Designing an antibody against an ArsR family regulator

The target was an ArsR family transcriptional regulator from Enterobacterales, possibly just one domain of the protein. Its site was a mostly helical surface, with a hydrophobic loop beside a stretch rich in serines.

Target sequence: MQLEEVAKALKELGHPTRLFIFKHLVKAGEQGLPVGELQKQLGIPSSTLSHHISALVSVGLVTQKPGESNAHVRLSI

Starting antibody Fv: VH: EVQLVQSGAEVKKPGSSVKVSCKASGYTISTSAVHWVRQAPGQSLEWIGYILELLGETDYNQKFKNRATLTVDNPTNTAYMELSSLRSEDTAFYYCVNSIHGFDYWGQGTLVTVSS VL: DIQLTQSPSTLSASVGDRVTITCRASESLRLDGIDNLTWFQQKPGKAPKLLMYAASTLQSGVPSRFSGSGSGTEFTLTISSLQPDDFATYYCQQDKSSDISFGQGTKVEVK

All structures and binding outcomes here were computed, and none was measured. Numbering is sequential along each chain. Antibody residues are marked VH or VL, and unmarked residues belong to the target.

At the start, VH covered the target from Leu42 to Pro45 and reached across to Pro16, Thr17, Phe20 and His52. VL lay mainly along Ser46, Ser47 and Ser50. Each step made replacements in the best design so far, called the parent.

The first step changed VH serine 32 to threonine, VH histidine 101 to tyrosine and VL lysine 96 to tyrosine. Predicted binding was reduced. VL Tyr96 kept the backbone hydrogen bonds to Ser47, and VH Thr32 only grazed the target. VH Tyr101 lost the histidine's faint contact with Lys40, while VH Glu57 stopped resting against Thr17. The starting design remained the parent.

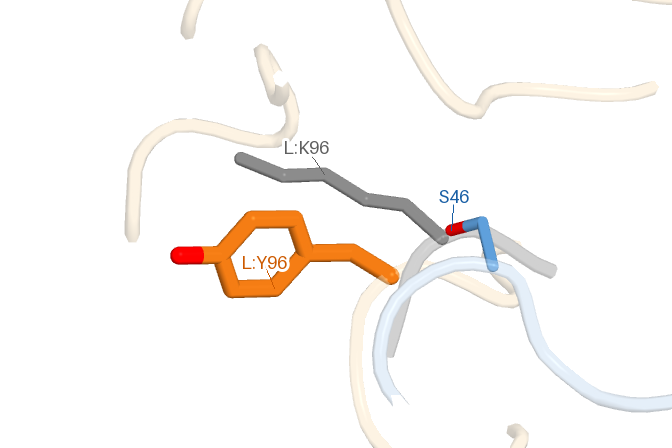
VL lysine 96 to tyrosine near Ser46, with the old side chain gray, the new one orange and the target blue. Dashes in these pictures mark polar contacts in a single prediction; the discussion ignores those that don't recur across predictions.

Next came VH serine 32 to glutamine, VH tyrosine 50 to tryptophan and VL serine 97 to tyrosine, which came out behind in the prediction. All three added contact: VH Gln32 hydrogen-bonded to the Gln41 backbone, VH Trp50 reached Thr48 as well as Ile44 and Pro45, and VL Tyr97 leaned on Ser47. VH Glu57 again lost its packing with Thr17, but the contacts offered no clear explanation.

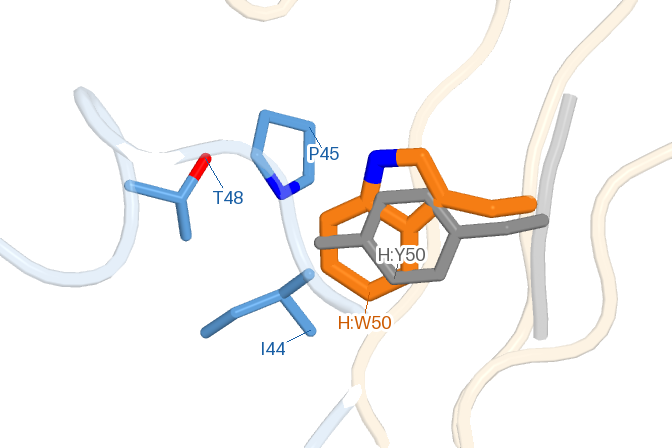
VH tyrosine 50 to tryptophan, with Ile44, Pro45 and Thr48.

Step three changed VL aspartate 32 to arginine and VL serine 98 to aspartate. Predicted binding was improved, and this became the parent. In this CDR-L1 position, the aspartate had simply rested against Val35. The arginine hydrogen-bonded to Ser50, Ser54 and Gln64 and lay against Ile53, probably helped by its long reach and multiple donors. In CDR-L3, VL Asp98 turned a faint contact with Ser47 into a hydrogen bond, although VL Lys96 lost its bonds there. Either replacement, or both, could have supplied the gain.

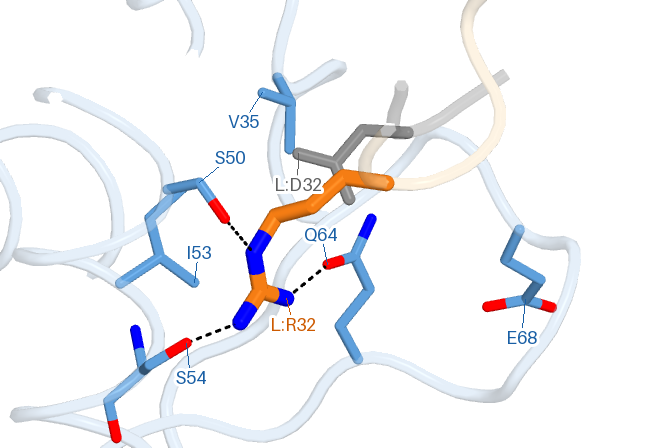
VL aspartate 32 to arginine, with Val35, Ser50, Ile53, Ser54, Gln64 and Glu68.

With VH tyrosine 50 to leucine, VL aspartate 95 to arginine and VL lysine 96 to glycine, predicted binding was sharply reduced, and the complex could not be modelled reliably. In the parent, VH Tyr50 had covered Ile44 and Pro45, and VL Asp95 had bonded to Gln39, Ser46 and Ser47. Disturbing both sides of that central stretch may have been too much. The parent stood.

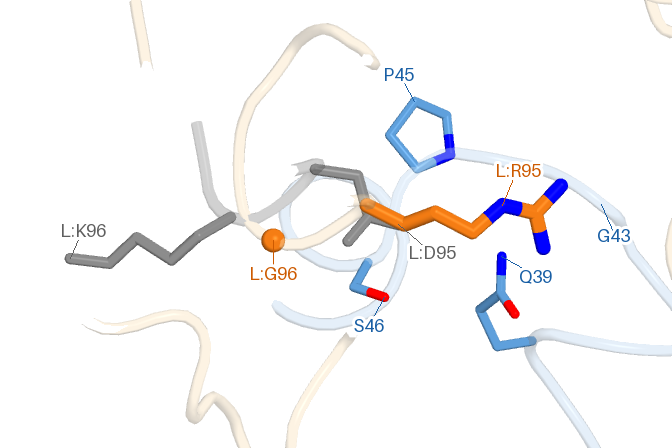
VL aspartate 95 to arginine and VL lysine 96 to glycine, with Gln39, Gly43, Pro45 and Ser46.

The fifth step combined VH isoleucine 100 to proline, VL arginine 32 to aspartate and VL asparagine 36 to histidine. It came out behind in the prediction. VL Asp32 still bonded to Ser50 but no longer reached Ile53, Ser54 or Gln64. VH Pro100 loosened the contact with Lys40, whereas VL His36 preserved the bond to Ser46. Losing the arginine's network was a plausible cause, though it was not isolated.

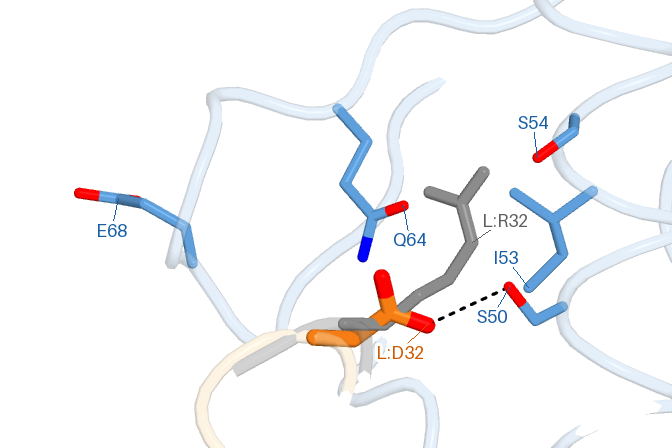
VL arginine 32 to aspartate, with Ser50, Ile53, Ser54, Gln64 and Glu68.

VH leucine 55 to isoleucine, VL arginine 32 to asparagine and VL aspartate 35 to asparagine followed, and fell far behind in the prediction. No dependable placement emerged. VL Asp35 had made no lasting contact, so suspicion fell on the shortened VL side chain at 32 and on VH Leu55, whose fit against Pro16, Thr17 and Phe20 a differently branched residue might not reproduce.

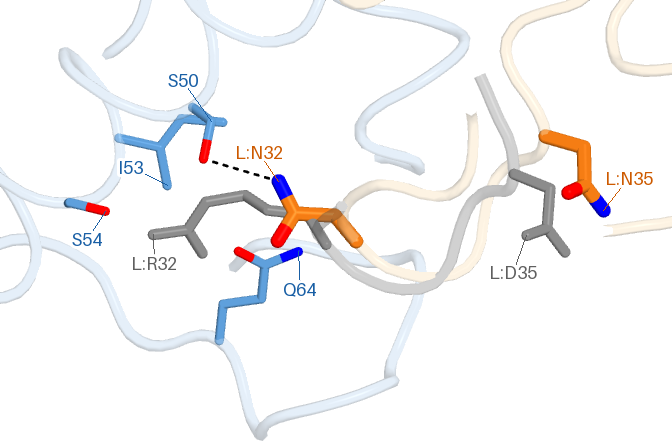
VL arginine 32 to asparagine and VL aspartate 35 to asparagine, with Ser50, Ile53, Ser54 and Gln64.

Step seven was a single replacement, VL lysine 96 to alanine. Predicted binding was improved, making this the new parent. Both side chains only brushed Ser47, but neighbouring VL Asp95 traded its hydrogen bond to Gln39 for another to Ser46. Removing a long, flexible side chain that did little may have let CDR-L3 settle against the serines.

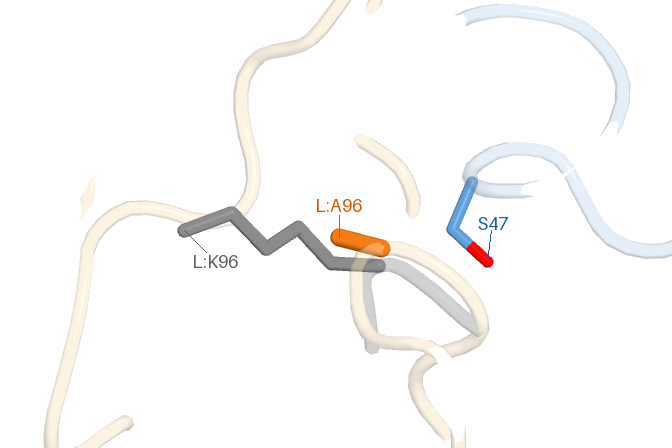
VL lysine 96 to alanine, beside Ser47.

After VH serine 32 to histidine and VH isoleucine 100 to tyrosine, predicted binding was essentially unchanged. VH Tyr100, in CDR-H3, lay against Lys40 and Gly43, where the isoleucine had only skimmed Lys40. VH His32 stayed peripheral. This edge appeared to accept larger rings without rewarding them, and the parent was kept.

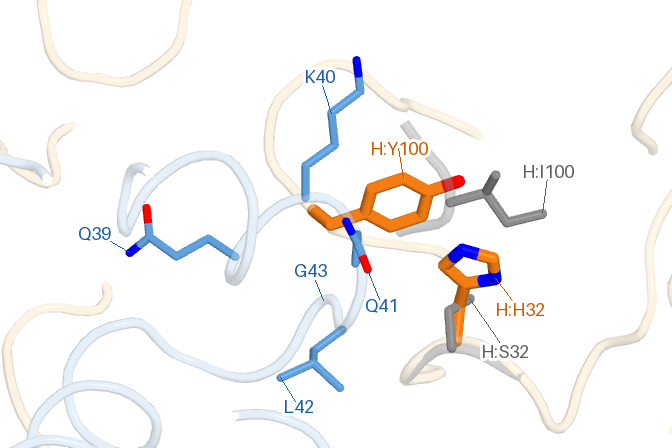
VH isoleucine 100 to tyrosine and VH serine 32 to histidine, with Gln39 through Gly43 and the old binder laid onto the new pose.

The ninth step changed VL leucine 31 to arginine and, in the framework, VL tyrosine 53 to lysine. Predicted binding was reduced. The leucine had rested on Ser47, but neither new side chain held a steady contact. VL Asp95 also gave up bonds to Ser46 and returned to Gln39, suggesting that the arrangement reached in step seven had been disturbed.

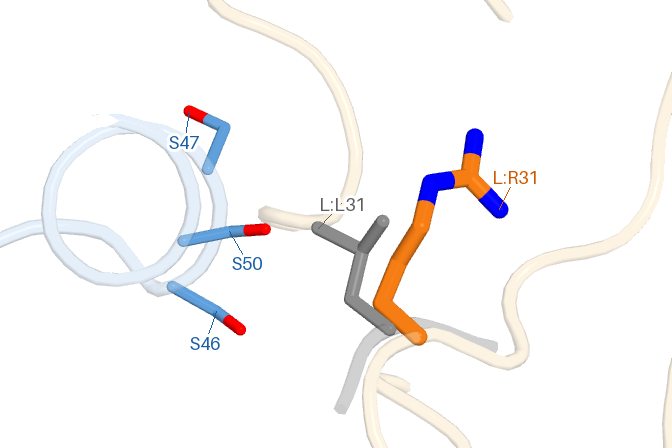
VL leucine 31 to arginine, with Ser46, Ser47 and Ser50.

On its own, VL aspartate 95 to histidine came out behind in the prediction. The histidine kept some bonding to Ser46 but lost the backbone link to Ser47 and the close fit against Pro45 and Ser46. A new bond from VH His101 to Gln39 did not compensate. A compact carboxylate, able to accept hydrogen bonds from both the hydroxyl and backbone of Ser46, probably suited this spot better than a ring.

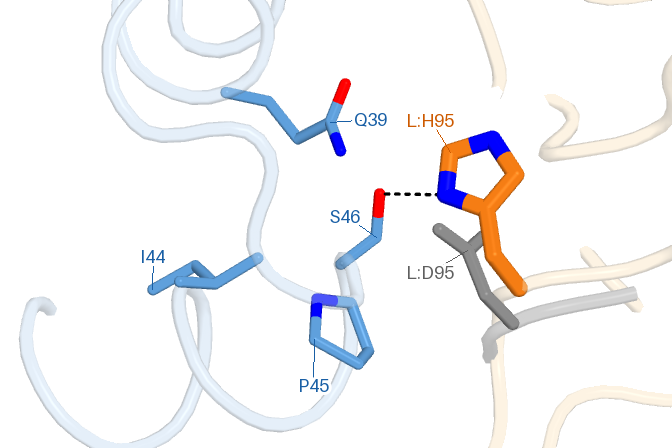
VL aspartate 95 to histidine, with Gln39, Ile44, Pro45 and Ser46.

Step eleven changed VH alanine 33 to phenylalanine, VH leucine 55 to arginine and VH histidine 101 to leucine. Predicted binding was greatly reduced, and the antibody's position became uncertain. VH Ala33 had sat against Gly43 and Ile44 with its backbone bonded to Leu42, likely leaving little room for a ring. The arginine also put a charge where leucine had met a largely nonpolar patch. Either could explain the result.

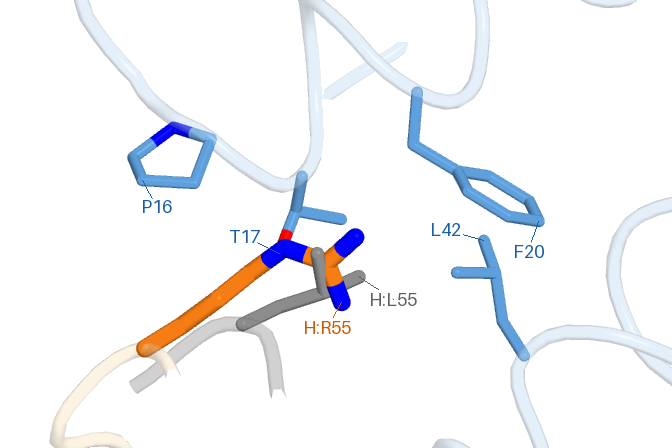
VH leucine 55 to arginine, with Pro16, Thr17, Phe20 and Leu42.

Then came VH threonine 31 to isoleucine, VH glutamate 57 to isoleucine and VL isoleucine 34 to alanine, which ended far behind in the prediction. The glutamate, in CDR-H2, had hydrogen-bonded to Thr17 and His52, something isoleucine's side chain cannot do. VL Ala34 lost contact with Val35, and VH packing around Ile44 and Pro45 thinned, while VH Ile31 stayed marginal. The loss seemed to be spread across both chains.

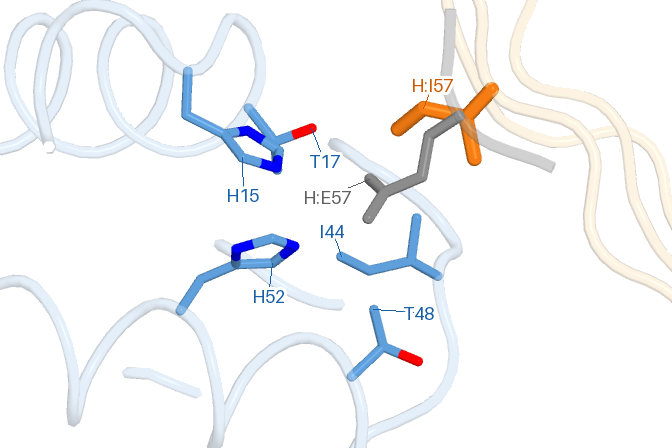
VH glutamate 57 to isoleucine, with His15, Thr17, Ile44, Thr48 and His52.

The thirteenth step made VH serine 32 to threonine, VH leucine 54 to serine and VH threonine 58 to glutamate. It came out ahead in the prediction and became the parent. VH Thr32 grazed Gln41 and Leu42 as the serine had, and the other two positions made no steady contact before or after. Nearby, VH Glu57 gained packing against His52 and VH Leu52 drew away from Ile44. A subtle shift of CDR-H2 was possible, but direct contacts did not explain the gain.

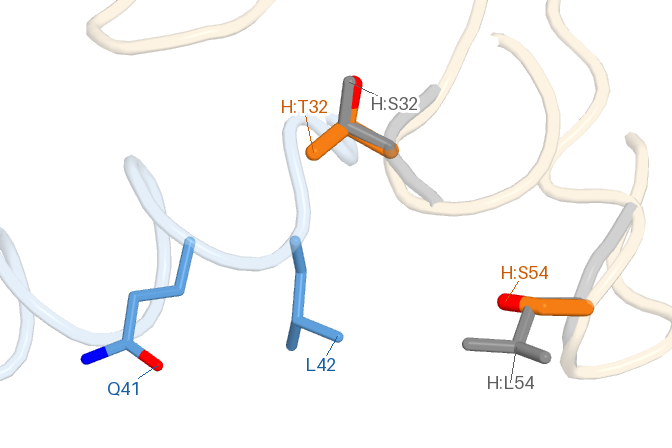
VH serine 32 to threonine and VH leucine 54 to serine, with Gln41 and Leu42.

VL arginine 30 to tyrosine and VL aspartate 99 to glutamate left predicted binding about level. Neither original residue had engaged the target, and the only addition was a glancing contact between the tyrosine and Gly67. The parent stayed.

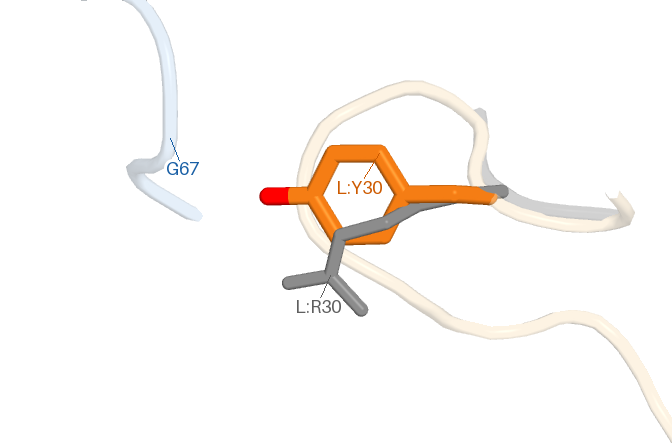
VL arginine 30 to tyrosine, near Gly67.

In step fifteen, VL leucine 31 to tyrosine and VL arginine 32 to leucine reduced predicted binding. The tyrosine added Ser50 to the existing Ser47 contact. VL Leu32 still touched Val35 and Ser50, but the arginine's hydrogen bonds were gone, and VL Ile34 lost Val35. Nonpolar contact apparently could not stand in for that polar network.

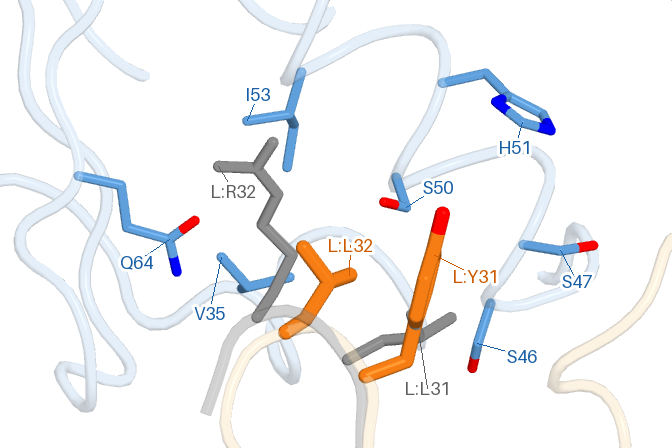
VL arginine 32 to leucine and VL leucine 31 to tyrosine, with Val35, Ser46, Ser47, Ser50, His51, Ile53 and Gln64.

The best design was therefore the one from step thirteen, far ahead of the start in the prediction and with a confidently modelled interface. It carried Thr32, Ser54 and Glu58 in VH, and Arg32, Ala96 and Asp98 in VL.

Final antibody Fv: VH: EVQLVQSGAEVKKPGSSVKVSCKASGYTISTTAVHWVRQAPGQSLEWIGYILESLGEEDYNQKFKNRATLTVDNPTNTAYMELSSLRSEDTAFYYCVNSIHGFDYWGQGTLVTVSS VL: DIQLTQSPSTLSASVGDRVTITCRASESLRLRGIDNLTWFQQKPGKAPKLLMYAASTLQSGVPSRFSGSGSGTEFTLTISSLQPDDFATYYCQQDASDDISFGQGTKVEVK

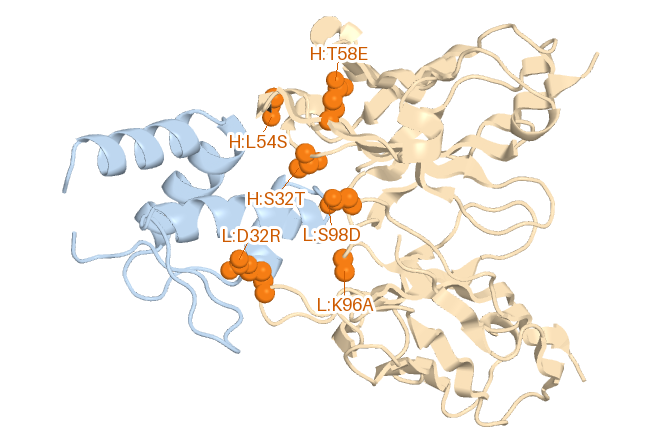
The final complex, with the target pale blue, the antibody pale orange and side chains that differ from the start as orange spheres.

For this target, the predictions favored polar partners along the serine-rich stretch: a long hydrogen-bond donor at VL 32 reaching Ser50, Ser54 and Gln64, and compact acceptors at VL 95 for Ser46 and VL 98 for Ser47 and His51. At VL 96, alanine was preferred to lysine. In VH, they favored keeping small Ala33 against the loop, aromatic Tyr50 over Ile44 and Pro45, nonpolar Leu55 against Pro16 and Phe20, and Glu57 bonded to Thr17 and His52.

Only the preferences at VL 95 and VL 96 were tested singly, so the others are more tentative. The predictions argued against shortening VL Arg32, adding bulk at VL 95 or VH 33, placing a positive charge at VH 55 or VL 31, and making VH 57 nonpolar. Larger side chains at the edges added contacts without improving predicted binding.